Engineer: The target is acetyl-CoA carboxylase from Actinomycetes, possibly just one domain of it, and the binder is a 93-residue minibinder.
Target sequence: MEAALSGAAHAGVDALTAPMPGTVTVVKVAPGDEVTAGQSLLVVEAMKMEHVISAPHAGTVTELNVTPGTTVAMDQVLAVVTPAEEDAS
Starting binder, our first baseline: SELMELIKEVYAMYAENNKIAKKKGLKLRGNLEEFPGKGSAIATVRAYPADEDDDDDDYYAGIEPLAVLNVLVSPKNRKEVYREFEAFKKKLQ

This is the structural model for those sequences.
Amino acid sequence: MEAALSGAAHAGVDALTAPMPGTVTVVKVAPGDEVTAGQSLLVVEAMKMEHVISAPHAGTVTELNVTPGTTVAMDQVLAVVTPAEEDAS
Amino acid sequence: SELMELIKEVYAMYAENNKIAKKKGLKLRGNLEEFPGKGSAIATVRAYPADEDDDDDDYYAGIEPLAVLNVLVSPKNRKEVYREFEAFKKKLQ
Repeated sequence: MEAALSGAAHAGVDALTAPMPGTVTVVKVAPGDEVTAGQSLLVVEAMKMEHVISAPHAGTVTELNVTPGTTVAMDQVLAVVTPAEEDAS
Repeated sequence: SELMELIKEVYAMYAENNKIAKKKGLKLRGNLEEFPGKGSAIATVRAYPADEDDDDDDYYAGIEPLAVLNVLVSPKNRKEVYREFEAFKKKLQ
């Protein structure tokens, strides 16, 4: 079991996860959309705290697992932003 | 990641403070904004008087918060994060 090969690098960079259980209140993107680093993608609310989730890097939204009103769990993957590696260099 | 683990701790402290606030007739409003390229976030928490029928979209522009927290959430700053949440907790009581 060698999680260091790919899982840790991809999980920490491309996947957007929820830090605690909550409800998605705003989704600003759709699958296939191009986004820039720091662009706001969605908002999760828990206990009246709004967590603005932003793109960690430029790329394409390759997965979107939630809609407004979706209840999410801690560490649940909400979306994936896949970078365009040719452009990242 | 170190930042994500600290954010989870922030949410745990916020949850504890939220329970205290409810017992004291207060409500909390929070915002957490990540700065992905910096490995940090900023947390802001405000406490307000609450009613049993309070609406979440109420107007707070004319209401001053009873307690305020604003702190940089960074692995390099975690002692300050804990200290700020403790100070905020004391203000609720």

Analyst: Nothing here was tested at the bench; the structures and every effect on binding are a model's predictions.

Engineer: First, Gly30Ser + Val45Pro. Gly30, on the binder's first strand, pairs backbone to backbone with target Lys48 and Glu50. Val45, on the second strand, only grazes target Met49. Is the pair predicted to improve affinity for the target?

Analyst: No, predicted affinity drops, and by a lot. The model no longer places the binder with confidence, so there are no new contacts to read. Proline is a poor fit for most strands, which may contribute, but the two replacements came together and neither can be blamed alone. The baseline stays.

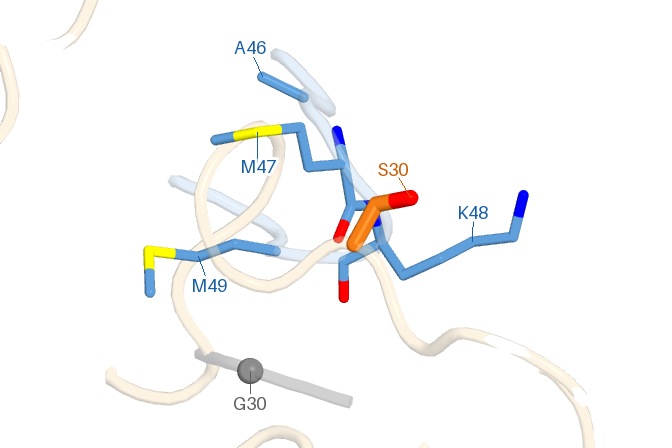
Gly30Ser laid onto the earlier design's pose, with the old side chain gray, the new one orange and target residues Ala46, Met47, Lys48 and Met49 blue. Dashes in these pictures mark polar contacts in a single prediction; the text goes by what most predictions agree on, which may be fewer bonds.

Engineer: Next, Tyr11Phe + Leu32Phe + Glu34Arg. Tyr11, on the first helix, packs against target Pro19, Met20, Met49 and His51 and hydrogen-bonds to His51. Leu32, on the first strand, covers Met49 and His51 while its backbone pairs with Glu50 and Val52. Glu34, further along that strand, packs against His51 and hydrogen-bonds to it. Is this variant predicted to lose affinity?

Analyst: Yes, the model expects affinity to be lost. Phe11 keeps only Pro19 and Met20, Phe32 keeps its backbone pairing and His51 but not Met49, and Arg34 finds no lasting partner. Phenylalanine has no hydroxyl, so the hydrogen bond from position 11 cannot survive; how much each replacement costs is not separable. The baseline is unchanged.

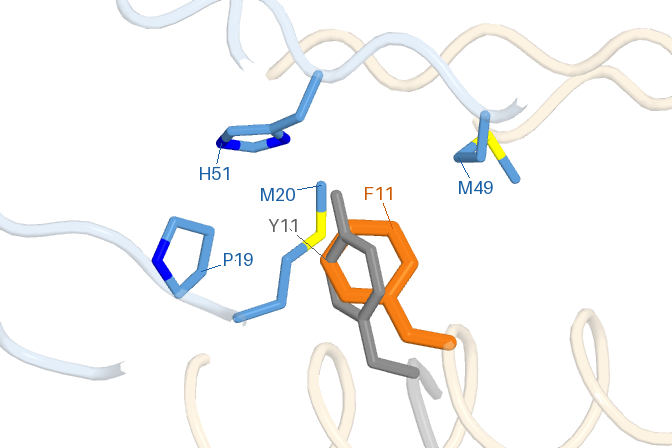
Tyr11Phe beside target residues Pro19, Met20, Met49 and His51.

Engineer: Categorise Leu28Phe by its predicted effect: affinity-enhancing, affinity-reducing or affinity-neutral. Leu28 begins the first strand and has only slight contact with target Met47 and Lys48.

Analyst: Affinity-neutral, by prediction. Phe28 still makes only slight contact, now with Lys48 alone. The added bulk probably changes little because it gains no real surface on the target. The baseline keeps Leu28.

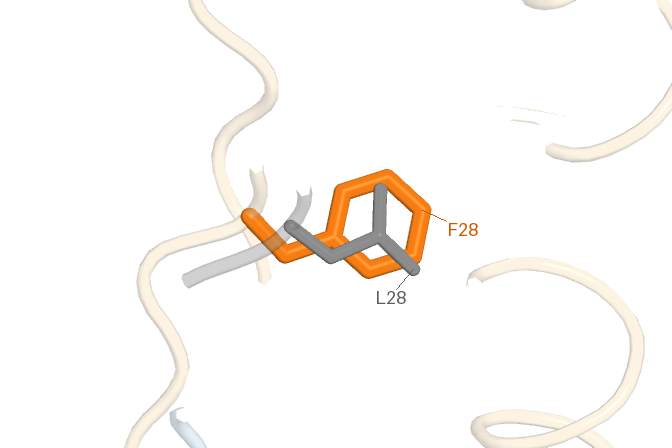
Leu28Phe, with no target residue close enough to be drawn.

Engineer: Evaluate Ala43Leu on the predictions: better binder, worse binder or equivalent? Ala43 is on the second strand and has no lasting contact with the target.

Analyst: Better binder, according to the model. Leu43 now packs against target Met49. A larger, greasy side chain likely suits that greasy neighbor, and since this is a lone replacement, the predicted gain belongs to it. Leu43 joins the baseline.

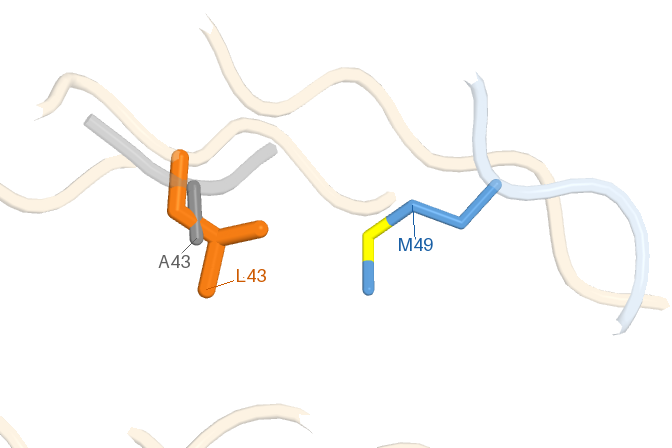
Ala43Leu beside target residue Met49.

Engineer: I only have budget for variants predicted to improve binding. Does Ala15Leu + Leu28Met + Asn31Gln qualify? Ala15, on the helix, packs against target Met47. Leu28 lies at the margin near Met47 and Lys48, and Asn31, on the first strand, brushes Met49, Glu50 and Val52.

Analyst: It doesn't; predicted binding goes down. Yet Leu15 still packs against Met47, Met28 stays close to Lys48, and Gln31 settles against Val52. These contacts don't explain the loss, and the three replacements can't be told apart. The baseline holds.

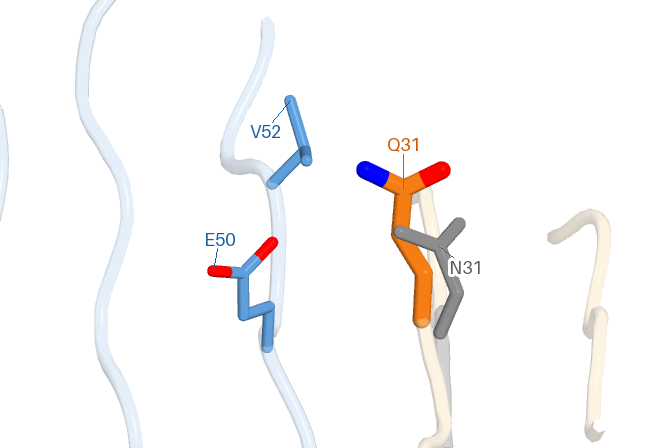
Asn31Gln beside target residues Glu50 and Val52.

Engineer: Tell me whether Ile7Val + Leu43Lys is predicted to raise affinity. Ile7, on the helix, packs against target Pro19; Leu43 packs against Met49.

Analyst: No, predicted affinity drops sharply, and the model can't settle on a binding pose. A charged lysine is probably a poor match for the greasy surface of Met49, though Ile7Val changed at the same time and its share is unknown. The baseline keeps both old residues.

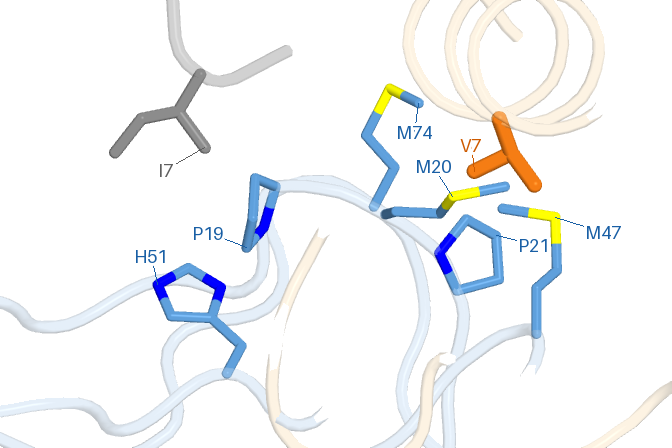
Ile7Val laid onto the earlier design's pose, with target residues Pro19, Met20, Pro21, Met47, His51 and Met74.

Engineer: Is the Asn18Met variant predicted to lose affinity? Asn18, on the helix, makes only passing contact with target Met47.

Analyst: No, affinity is preserved in the predictions, but it doesn't rise either. Met18 packs properly against Met47, and the binder's Tyr14 gains a hydrogen bond to the backbone of Lys48. Why these extra contacts bring no predicted gain isn't clear from the model. The baseline keeps Asn18.

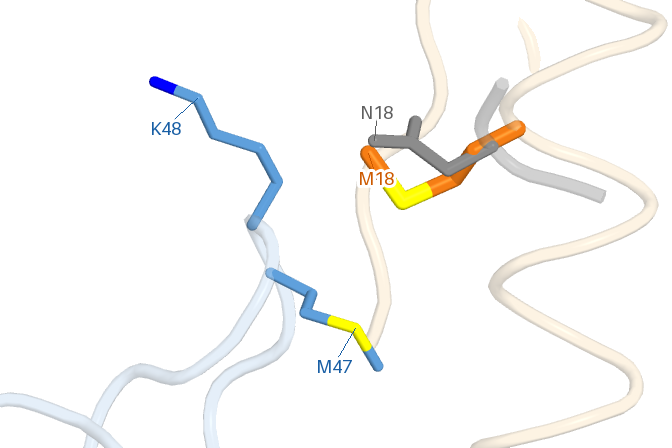
Asn18Met beside target residues Met47 and Lys48.

Engineer: Categorise Asn18Met + Leu28Ile + Asn31Arg by predicted effect: enhancing, reducing or neutral. Asn18 still only grazes target Met47, Leu28 has slight contact with Met47 and Lys48, and Asn31 has slight contact with Met49, Glu50 and Val52.

Analyst: Affinity-enhancing, as modelled. Met18 again packs against Met47, and Tyr14 again reaches the backbone of Lys48. Ile28 stays marginal, while Arg31 forms a salt bridge with target Glu50. Opposite charges make Arg31 a plausible contributor, and Asn18Met alone was neutral, but no variant isolates the other two. All three join the baseline.

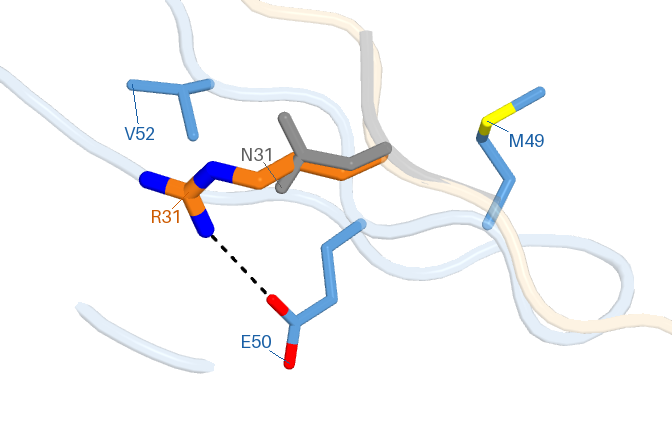
Asn31Arg beside target residues Met49, Glu50 and Val52.

Engineer: Evaluate Leu32Glu + Leu43Ile + Asp57Trp on the predictions: better, worse or equivalent? Leu32 covers target Met49 and His51 and pairs through its backbone with Glu50 and Val52. Leu43 packs against Met49, and Asp57, in a loop, has a salt bridge with Lys48.

Analyst: Worse binder, by a large predicted margin. Glu32 keeps the backbone pairing and hydrogen-bonds to His51 but leaves Met49. Ile43 only skims Met49, and Trp57 trades the salt bridge for packing on Glu50. Met18 picks up Lys48, while Ile7 and Tyr11 both come away from Pro19. Less greasy cover over Met49 may be part of the cause, but the three effects are mixed. The baseline stands.

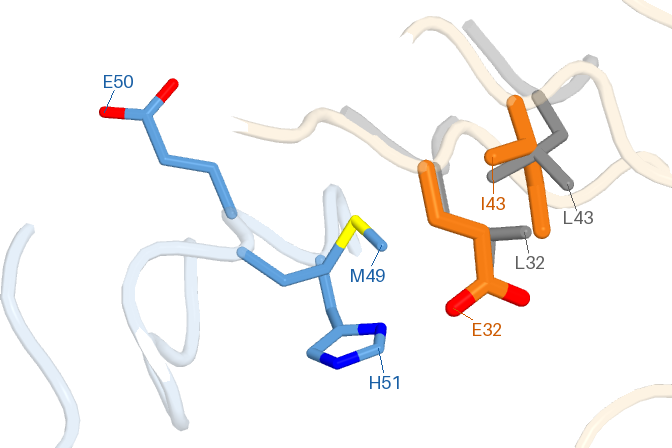
Leu32Glu and Leu43Ile beside target residues Met49, Glu50 and His51.

Engineer: Again, only predicted improvements fit my budget. Does Arg29Tyr qualify? Arg29, on the first strand, lies along target Lys48 despite carrying the same charge.

Analyst: It doesn't; predicted binding is flat. Tyr29 still packs against Lys48. Removing the like charge might have been expected to help, but any such benefit is either small or offset. Arg29 remains in the baseline.

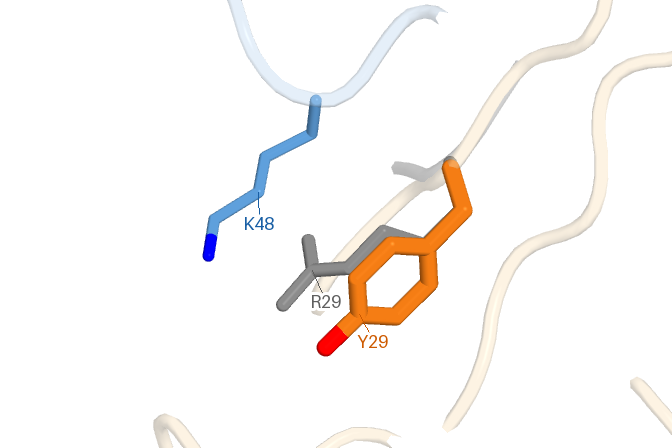
Arg29Tyr beside target residue Lys48.

Engineer: Is Met4Asp + Tyr14Phe + Arg31Asn predicted to improve affinity? Met4, near the start of the helix, packs against target Pro19. Tyr14 hydrogen-bonds to the backbone of Met47 and Lys48 and packs against Met47 and Met49. Arg31 has its salt bridge with Glu50.

Analyst: No, the model has affinity dropping. Asp4 loses touch with the target, Phe14 packs against Lys48 and Met49 without hydrogen bonds, and Asn31 keeps only a hydrogen bond to Glu50. Met18 gains contact with Lys48. Lost polar and charged partners are a likely reason, with no way to apportion the cost. The baseline is kept.

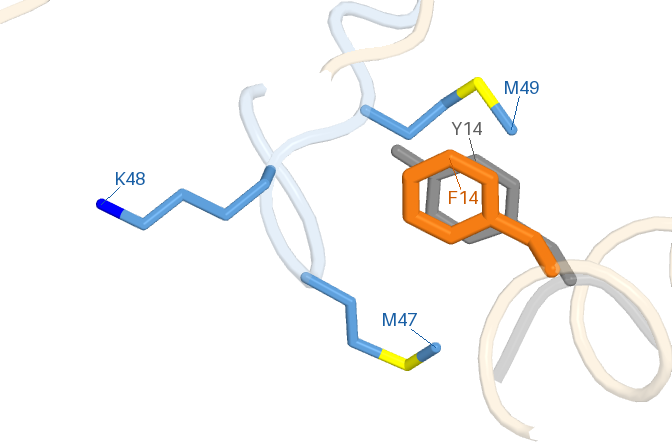
Tyr14Phe beside target residues Met47, Lys48 and Met49.

Engineer: Is Glu34His + Pro36Ile predicted to lose affinity? Glu34 hydrogen-bonds to target His51, and its backbone bonds to Val52 and Ser54. Pro36, in the loop after the strand, packs against Ser54 and Pro56.

Analyst: Yes, a large loss is predicted. His34 retains those hydrogen bonds and also packs against His51; Ile36 keeps Pro56 but not Ser54. Ile7 shifts from Pro19 to His51. So many contacts survive that they don't account for the size of the drop. The baseline keeps Glu34 and Pro36.

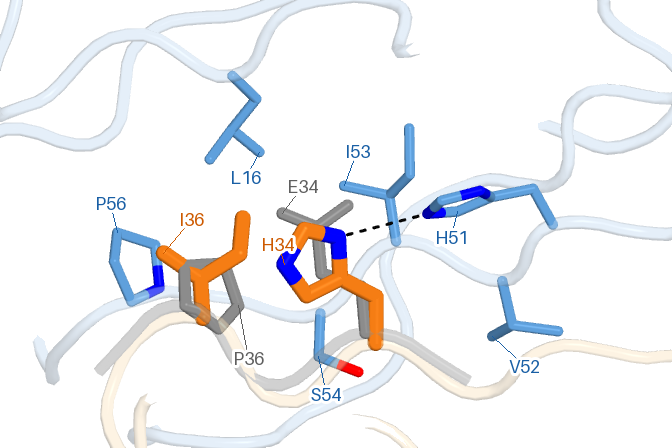
Glu34His and Pro36Ile beside target residues Leu16, His51, Val52, Ile53, Ser54 and Pro56.

Engineer: Categorise the predicted effect of Phe35Tyr + Leu72Thr. Phe35, on the first strand, barely meets target Gly38 and Ser54; Leu72, on the third strand, has no lasting contact.

Analyst: Affinity-enhancing, the model predicts. Tyr35 now packs against Gly38 and Ser54, while Thr72 remains out of contact. Tyrosine's polar hydroxyl may suit the surroundings of Ser54 better than plain phenylalanine does, but Leu72Thr was not tried separately. Both join the baseline.

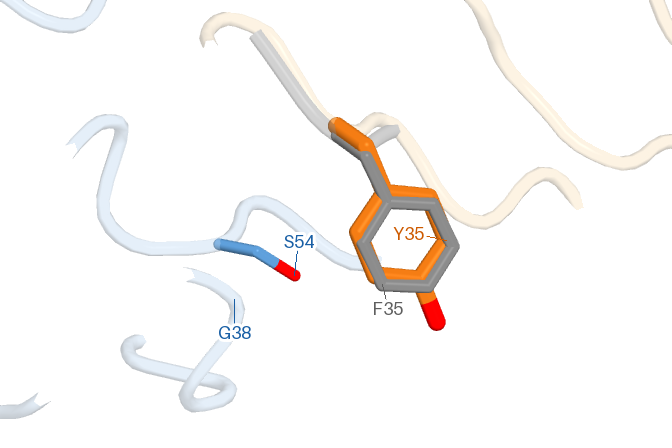
Phe35Tyr beside target residues Gly38 and Ser54.

Engineer: Evaluate Pro49Lys + Glu64Pro + Leu69Met on the predictions. These lie on the second strand, in a loop and on the third strand, and none has lasting contact with the target.

Analyst: Equivalent, as modelled. All three new residues also stay clear of the target, which probably explains the flat result. The baseline is unchanged.

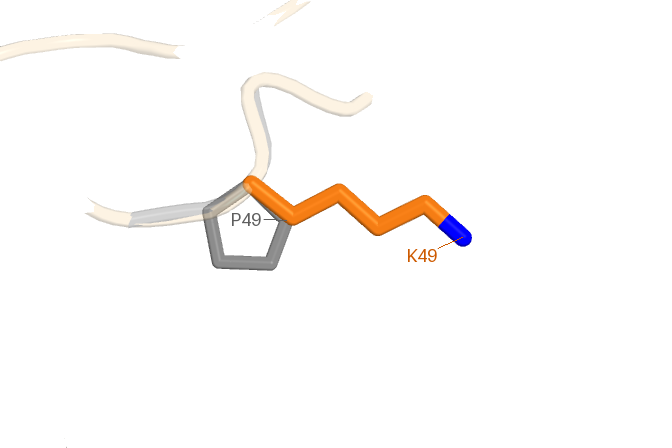
Pro49Lys, with the old binder laid onto the new pose and no target residue close enough to be drawn.

Engineer: Does Tyr14Gln + Gly30Tyr + Glu34Tyr earn a place in the budget? Tyr14 bonds to the backbone of target Met47 and Lys48, Gly30 pairs with Lys48 and Glu50, and Glu34 bonds to His51, Val52 and Ser54.

Analyst: It doesn't; predicted binding goes down steeply, with no trustworthy pose. Three contact positions change at once, including a glycine swapped for a bulky ring, which may crowd the strand. The individual costs are unknown. The baseline remains.

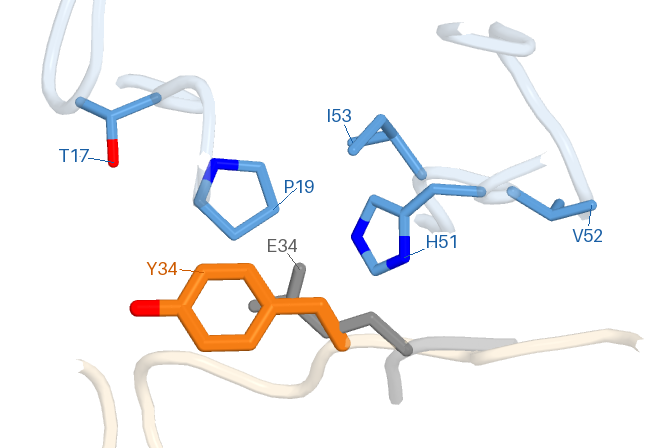
Glu34Tyr beside target residues Thr17, Pro19, His51, Val52 and Ile53.

Engineer: Tell me whether Tyr14Phe + Gly30Ala + Leu32Ile is predicted to raise affinity. Tyr14 and Gly30 have the contacts just described; Leu32 covers target Met49 and His51 and pairs with Glu50 and Val52.

Analyst: No, affinity drops in the model. Phe14 still packs against Met47 and Met49 but loses its hydrogen bonds. Ala30 touches Met49 yet pairs only with Glu50, and Ile32 keeps every contact Leu32 had. Lys8 leaves Pro19, and Met18 moves from Met47 to Lys48. The missing hydroxyl at position 14 is a likely factor, though not an isolated one. The baseline survives.

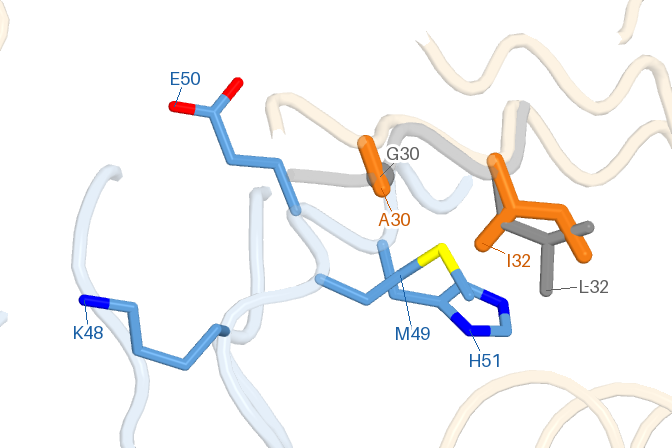
Leu32Ile and Gly30Ala beside target residues Lys48, Met49, Glu50 and His51.

Engineer: Which design is predicted to be best overall?

Analyst: The baseline carrying Asn18Met, Leu28Ile, Asn31Arg, Phe35Tyr, Ala43Leu and Leu72Thr. It is predicted to bind far better than the starting design.
Final binder: SELMELIKEVYAMYAENMKIAKKKGLKIRGRLEEYPGKGSAILTVRAYPADEDDDDDDYYAGIEPLAVLNVTVSPKNRKEVYREFEAFKKKLQ

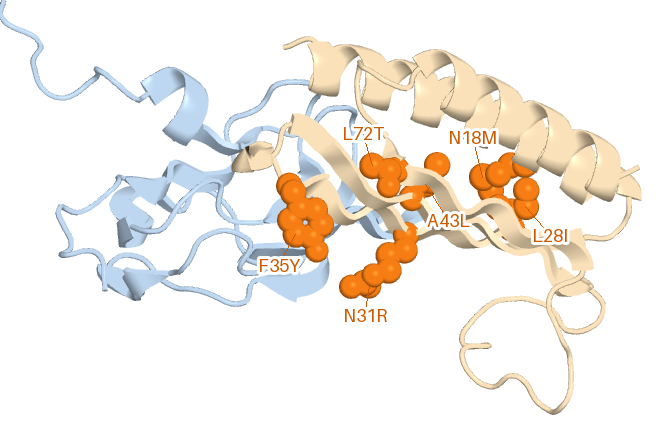
The whole final complex, with the target pale blue, the binder pale orange and the side chains that differ from the start as orange spheres.

Engineer: So what does this target want from a binder?

Analyst: The predictions favor a greasy helix face with a few polar groups. Met4 and Ile7 rest on target Pro19, and Met18 on Met47, though Asn18Met alone was neutral. Tyr11 and Tyr14 combine an aromatic ring with hydrogen bonds, to His51 and to the backbone of Met47 and Lys48. Every variant that removed either tyrosine was predicted to bind worse, always alongside other replacements.

On the first strand, the backbones of Gly30, Leu32 and Glu34 pair with the target. Keeping glycine at 30, leucine at 32 and glutamate at 34 is the safer choice, since every alternative tried there came in a losing group. Arginine at 31 suits the negative charge of Glu50, and tyrosine at 35 suits Gly38 and Ser54, though neither was tested alone. Pro36 is best left in place, with the same caution.

The clearest single lesson is leucine at 43, against Met49; lysine and isoleucine there appeared only in combinations predicted to be much weaker. Positions 28 and 29 look tolerant: Leu28Phe and Arg29Tyr were each neutral alone. What the predictions advise against is putting charge where the target is greasy, stripping hydroxyls from the helix tyrosines, and disturbing the paired strand.